Researcher: The target is 4a-hydroxytetrahydrobiopterin dehydratase from Brevundimonas, and the binder is a nanobody.

Target: MVQPIPPSDIADAVAALEHWRYDPERRAIHRSLVFPGFVQALAAMVEIGFAAERANHHPEWFNVYDRLDIWLTTHDADGLSEKDLDLARSVDRLVAGRLATA

Starting design: QVKLQQSGGGLVQPGGSLRLSCAASESISSSYEMGWYRQAPGNQRELVATIYSDGLTFYADSVKGRFTISRDNAKNTVYLQMNNLEPGDTAVYYCNLYVISRTAPPSDYWGQGTQVTVSS

Folding the sequences together gives this model.
Amino acid sequence: MVQPIPPSDIADAVAALEHWRYDPERRAIHRSLVFPGFVQALAAMVEIGFAAERANHHPEWFNVYDRLDIWLTTHDADGLSEKDLDLARSVDRLVAGRLATA
Amino acid sequence: QVKLQQSGGGLVQPGGSLRLSCAASESISSSYEMGWYRQAPGNQRELVATIYSDGLTFYADSVKGRFTISRDNAKNTVYLQMNNLEPGDTAVYYCNLYVISRTAPPSDYWGQGTQVTVSS
Repeated sequence: MVQPIPPSDIADAVAALEHWRYDPERRAIHRSLVFPGFVQALAAMVEIGFAAERANHHPEWFNVYDRLDIWLTTHDADGLSEKDLDLARSVDRLVAGRLATA
Repeated sequence: QVKLQQSGGGLVQPGGSLRLSCAASESISSSYEMGWYRQAPGNQRELVATIYSDGLTFYADSVKGRFTISRDNAKNTVYLQMNNLEPGDTAVYYCNLYVISRTAPPSDYWGQGTQVTVSS
């Protein structure tokens, strides 16, 4: 059984994630990623997909060309759980150094 | 484009209080967070306090118990009440509005900055 992060702890938990923002409407954490091009975005999605499968926890995401938006949430918890935070950290490690420069 | 207009700030003695305001030029119907960052000379900008569109709040450890963020939805304005100010609170304070959209890139708006100086 997956334990939900209590509502009173959500803001602190998300603040510990440097690159993720809380999306109250989806009860999810969100990161928008911009890659140098489509193939780099696709390659990252494949790598994130393998990490998600190993964790048995999968993102909701949207890709248009070089942009990838990722939402992480836990349906069984009706909100955030530690699985979301763990996968967020894995995504950050996987994409480090691979994004388009601002 | 949303524009953020900051007001407040100034010079205050240690232990004093200040109230900062940040008004958005329009209401935001999407998920957002709105709050305050600060930057002292020679330092990186740091998050101070934020309020989410659902009313949740966050405070940095260095300001908990001394600062309070609040929102007036009718005026599209957030306020930062800063009590028991310390010299370490001296910085330029920037209002930030971050809006999440499913159909477009997130929008990241910044105010012009307001100097807060705590000096004996």

How does the nanobody sit?

Modeller: All structures and binding changes here are computed predictions, not laboratory measurements. Numbering is sequential along each chain, not by an antibody scheme.

In CDR1, Ser31 hydrogen-bonds to target Asp23 and the backbone of target Glu25, while Glu33 forms a salt bridge with target Arg21. CDR2 lays Tyr52, Asp54, Leu56 and Phe58 across the target's Tyr22, Pro24 and a helix bearing Ile10, Ala11, Asp12 and Ala15. Framework Lys64 pairs with that Asp12. CDR3 meets target Arg21, Asp23, His30, Ser32 and Arg67, and its Arg102 lies near a like charge, target Arg26. This design is our initial incumbent, against which a mutant is judged.

Researcher: What does S30A/I100P do?

Modeller: Binder Ser30 grazes target Glu25, and Ile100 rests against target Asp23 and His30. The pair is predicted to impair binding greatly, leaving no reliable placement of the nanobody. Proline may distort CDR3 by restricting its backbone, though neither substitution is tested alone.

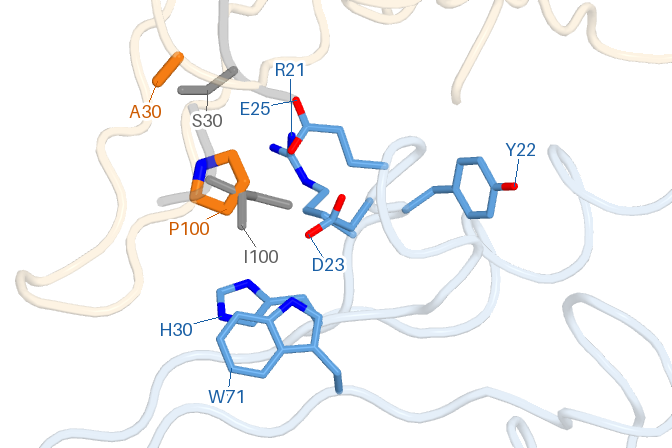
S30A/I100P is shown near target Asp23, Glu25 and His30, with old side chains gray, new ones orange and target residues blue. Here and below, any dashes link polar atoms that lie close in one sampled model; the text counts only contacts that most of the models share.

Researcher: And Y52G?

Modeller: Binder Tyr52 lies against target Ala11 and Tyr22. Glycine is predicted to impair binding severely. No dependable complex emerges, probably because removing the ring strips away packing surface.

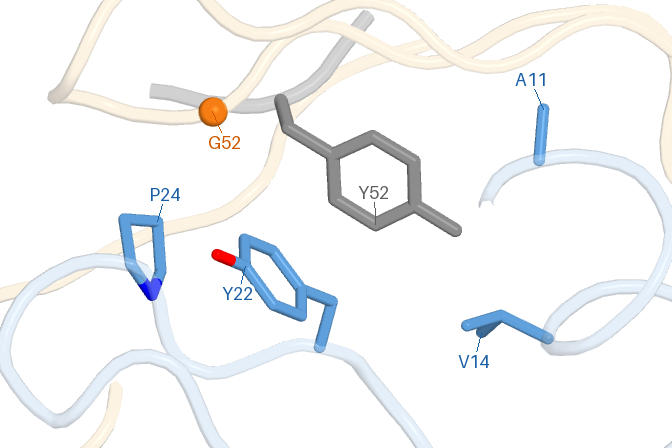
Y52G is shown with target Ala11, Val14, Tyr22 and Pro24.

Researcher: What about its neighbour, with S53E?

Modeller: Binder Ser53 only brushes target Pro24. This mutant is predicted to impair binding. The new glutamate sits near target Glu25, so charge repulsion is a likely cause. Binder Ser31 also gains a backbone hydrogen bond to that Glu25 but loses its packing against target Asp23.

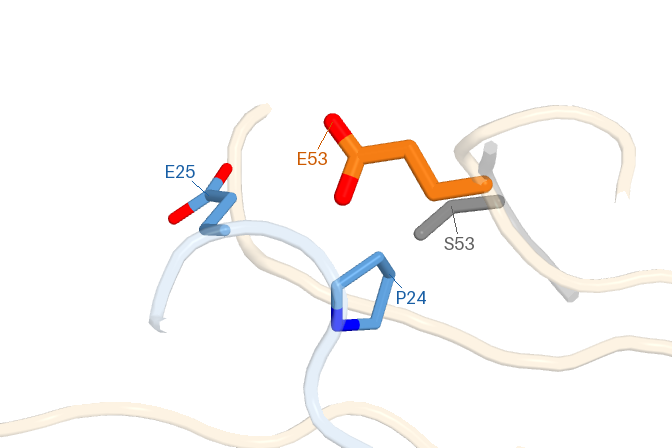
S53E is shown beside target Pro24 and Glu25.

Researcher: How does L56V fare?

Modeller: Binder Leu56 nestles against target Ile10 and Tyr22. Valine is predicted to impair binding sharply, and the docking becomes uncertain. Although still hydrophobic, it is one carbon shorter and may not reach this nonpolar patch.

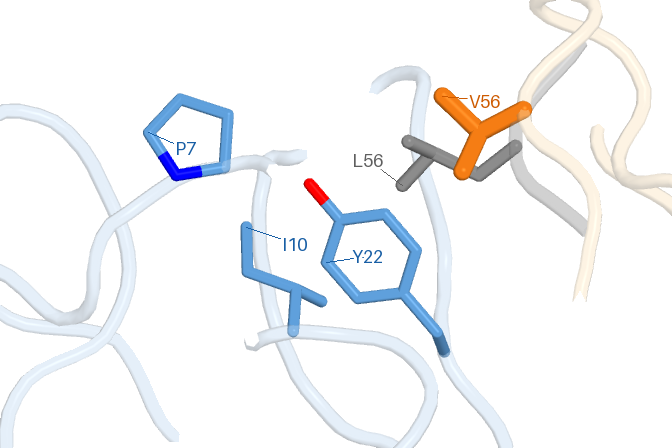
L56V is shown with target Pro7, Ile10 and Tyr22.

Researcher: What happens with S29I/I100Y?

Modeller: Binder Ser29 skims target Glu25, while Ile100 contacts target Asp23 and His30. Together the substitutions are predicted to impair binding greatly, with no trustworthy arrangement to inspect. Tyrosine may be too bulky at position 100, but S29I could also contribute.

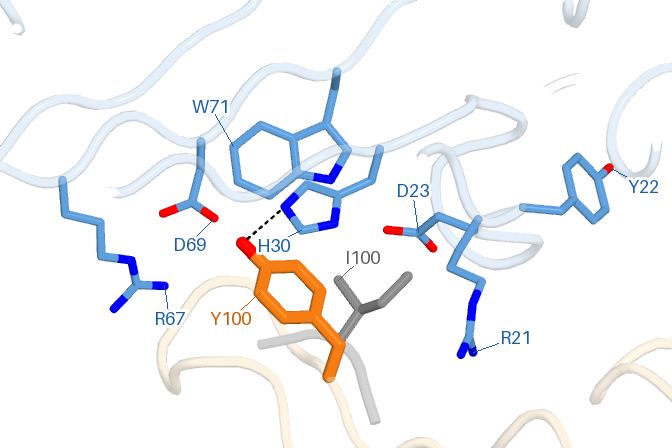
I100Y is shown amid target residues including Asp23, His30 and Trp71.

Researcher: And Y52K/P105Y?

Modeller: Binder Tyr52 meets target Ala11 and Tyr22, and Pro105 leans on target Arg67. The mutant is predicted to impair binding severely, and its position on the target is unresolved. Lysine puts a flexible, charged chain where a flat ring was, and losing proline may loosen CDR3. Either could be responsible.

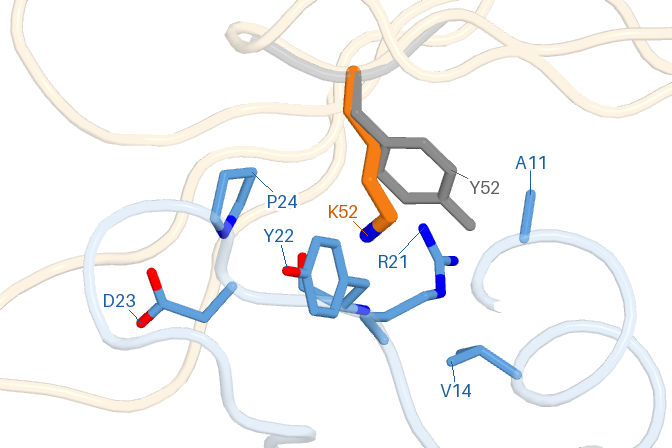
Y52K is laid onto the earlier design's pose, near target Ala11, Tyr22 and Pro24.

Researcher: What of Y52G/N96E?

Modeller: Besides removing the ring from target Ala11 and Tyr22, this replaces binder Asn96, which lightly touches target Arg21. It is predicted to impair binding greatly, with no credible docking. Y52G alone already does that, so we learn only that the glutamate fails to rescue it.

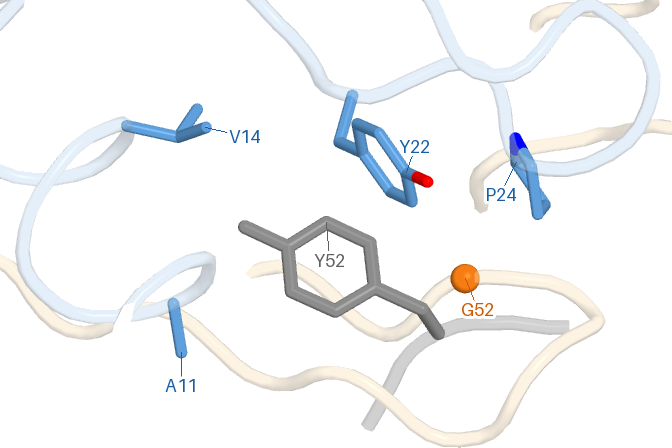
Y52G from this pair is shown with target Ala11, Val14, Tyr22 and Pro24.

Researcher: And glutamine there, Y52Q?

Modeller: Again the substitution replaces the ring lying against target Ala11 and Tyr22, and it is predicted to impair binding severely. No reliable complex results. Glycine, lysine and glutamine mutants all fare badly, which suggests that this spot needs a broad aromatic face more than mere length or polarity.

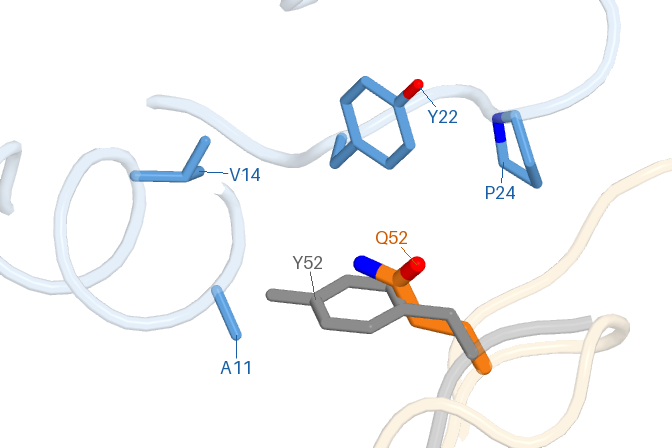
Y52Q is shown with target Ala11, Val14, Tyr22 and Pro24.

Researcher: What does E33S/Y98E do?

Modeller: Binder Glu33 and Tyr98 both press against target Arg21, with Glu33 supplying a salt bridge. Replacing them is predicted to impair binding greatly, and the new contacts cannot be assigned. An acid at position 98 apparently cannot make up for losing both the original charge pair and the ring.

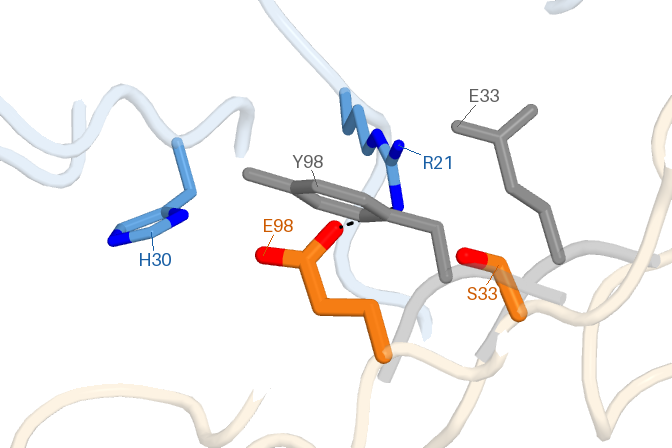
E33S/Y98E is shown around target Arg21.

Researcher: How about S30H/Y98F?

Modeller: Binder Ser30 grazes target Glu25, and Tyr98 lies against target Arg21. This pair is predicted to impair binding. His30 and Phe98 keep those same contacts, so the contacts do not explain the result. The missing hydroxyl or the larger histidine might matter.

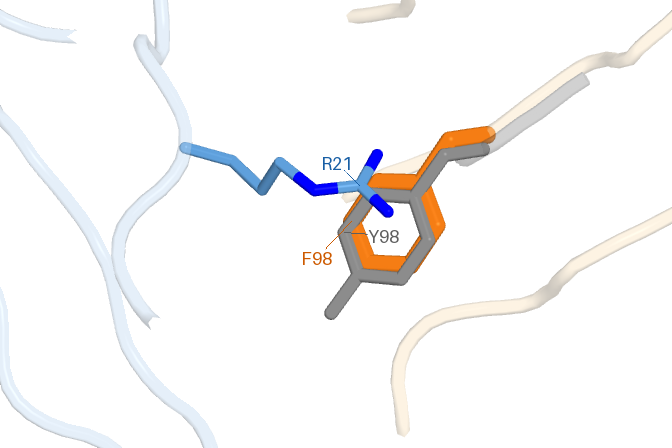
Y98F is shown beside target Arg21.

Researcher: And T103Y/A104R?

Modeller: Binder Thr103 and Ala104 both make only glancing contact with target Arg67. The mutant is predicted to improve binding and becomes the incumbent. Tyr103 now rests against target Phe62 and makes a backbone hydrogen bond to Arg67, which binder Arg104 merely brushes. Aromatic packing on the target's strands is a plausible reason, though neither substitution is isolated.

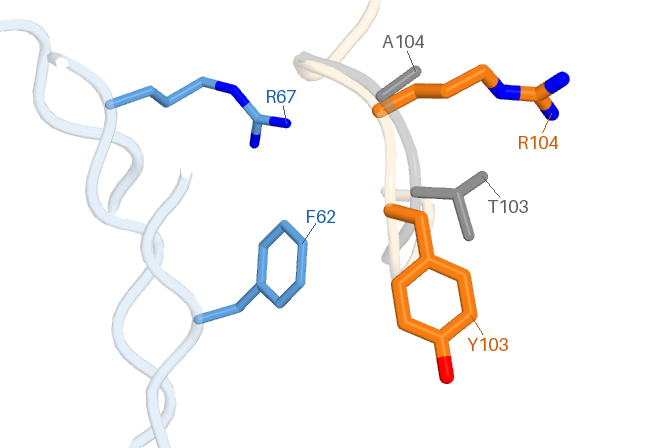
T103Y/A104R is shown with target Phe62 and Arg67.

Researcher: On that background, what does Y98V/I100H do?

Modeller: Binder Tyr98 covers target Arg21, and Ile100 meets target Asp23 and His30. The change is predicted to impair binding severely, leaving the placement in doubt. Valine may offer the arginine too little surface, and polar histidine may fit worse than isoleucine, but their effects cannot be separated.

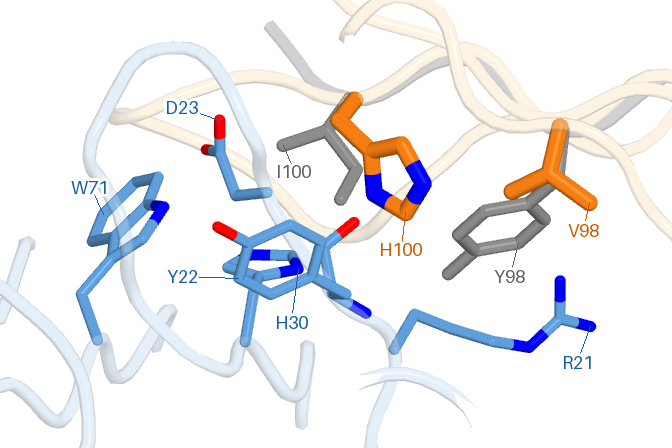
Y98V/I100H is laid onto the earlier design's pose, near target Arg21, Asp23 and His30.

Researcher: What about L56A/Y103A?

Modeller: Binder Leu56 contacts target Ile10 and Tyr22, while Tyr103 engages target Phe62 and Arg67. Two alanines are predicted to impair binding greatly, with no dependable complex. Packing is probably lost at both patches, and L56V suggests that shortening residue 56 could be enough.

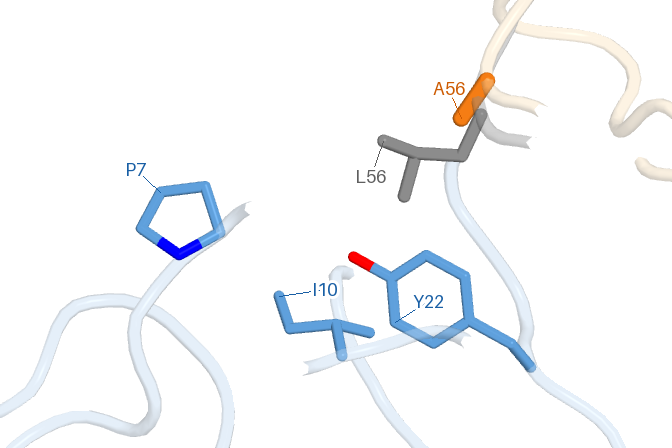
L56A is shown with target Pro7, Ile10 and Tyr22.

Researcher: How does S30G/D108E fare?

Modeller: Binder Ser30 skims target Glu25, and Asp108 has no lasting contact with the target. These substitutions are predicted to improve binding, and both join the incumbent. Glu108 forms a salt bridge with target Arg21, while binder Glu33 keeps its own bridge but loses its packing there. Gly30 still only skims Glu25. Glutamate's extra methylene probably brings the charge within reach, although glycine may help too.

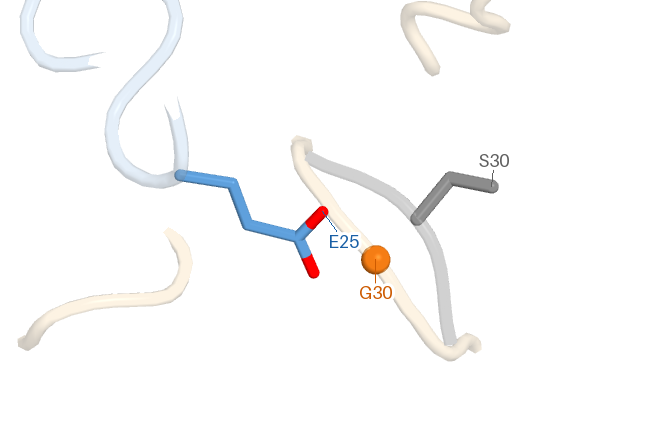
S30G is shown beside target Glu25.

Researcher: And F58Y?

Modeller: Binder Phe58 lies along the target helix at Ala11, Asp12 and Ala15. Tyrosine is predicted to improve binding and is carried forward. It touches the same three residues, so the contacts leave the gain unexplained. Its hydroxyl may suit the polar surroundings of Asp12.

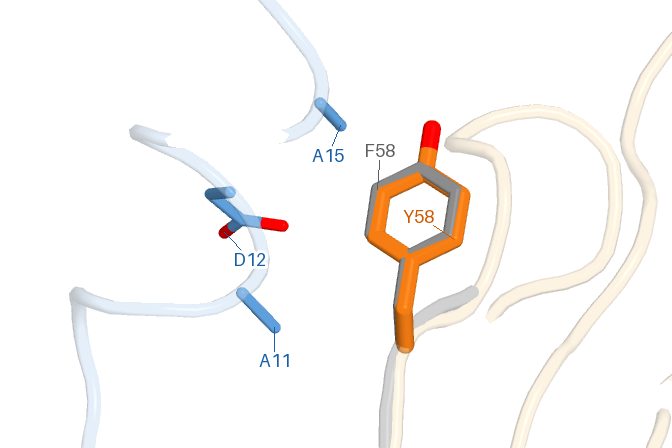
F58Y is shown with target Ala11, Asp12 and Ala15.

Researcher: What happens with L56I/Y59H?

Modeller: In the incumbent, Leu56 fits against target Ile10, Ala11 and Tyr22, and Tyr59 grazes target Asp12. Predicted binding is essentially unchanged, so the incumbent stays. Ile56 touches the same residues more lightly, and His59 still grazes Asp12. Unlike valine or alanine, isoleucine retains leucine's volume, which may be why it is tolerated in this pair.

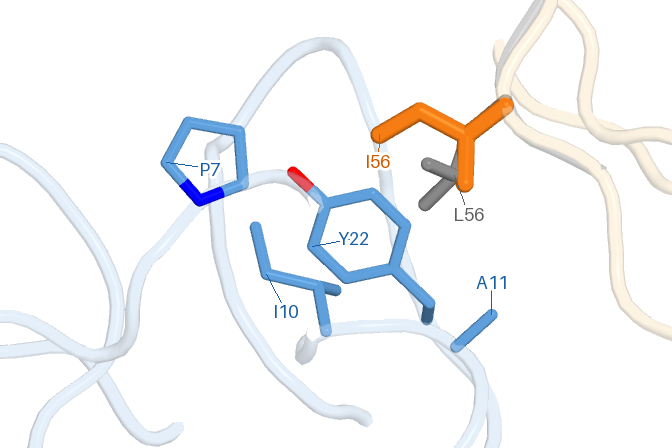
L56I is shown with target Pro7, Ile10, Ala11 and Tyr22.

Researcher: Which design is best overall?

Modeller: The one carrying S30G/F58Y/T103Y/A104R/D108E. It is predicted to bind far better than the start, and its interface is modelled with confidence.

Final design: QVKLQQSGGGLVQPGGSLRLSCAASESISGSYEMGWYRQAPGNQRELVATIYSDGLTYYADSVKGRFTISRDNAKNTVYLQMNNLEPGDTAVYYCNLYVISRYRPPSEYWGQGTQVTVSS

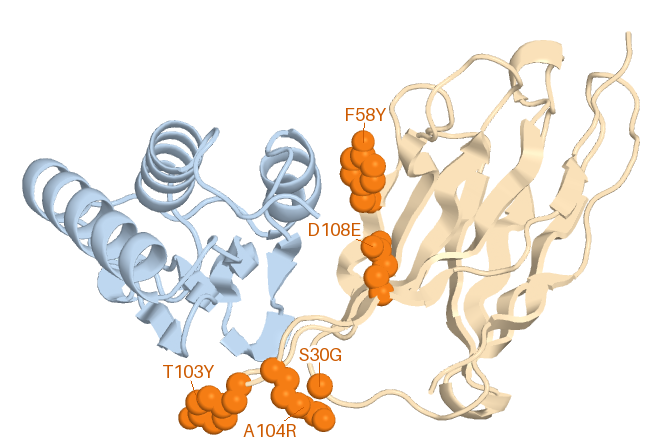
The whole final complex is shown with the target pale blue, the binder pale orange and side chains that differ from the start as orange spheres.

Researcher: What does this target want from a binder?

Modeller: The predictions favor substantial side chains in CDR2, over the target's helix and Tyr22: a tyrosine ring at binder position 52, a leucine-sized hydrophobe at 56 and tyrosine over phenylalanine at 58. These have the clearest support, from single substitutions.

Around target Arg21, they favor binder Tyr98 with glutamates at 33 and 108. Elsewhere in CDR3, they favor Ile100 against target Asp23 and His30, and Tyr103 reaching target Phe62. These preferences come from paired substitutions, so each is less certain. Binder Ser31's hydrogen bonds and Lys64's salt bridge persist, though their importance is untested.

The predictions argue against removing the ring at binder position 52, shortening 56, or putting an acid at 53 near target Glu25. More tentatively, they disfavor proline or aromatic side chains at 100, and stripping target Arg21 of its acidic and aromatic partners.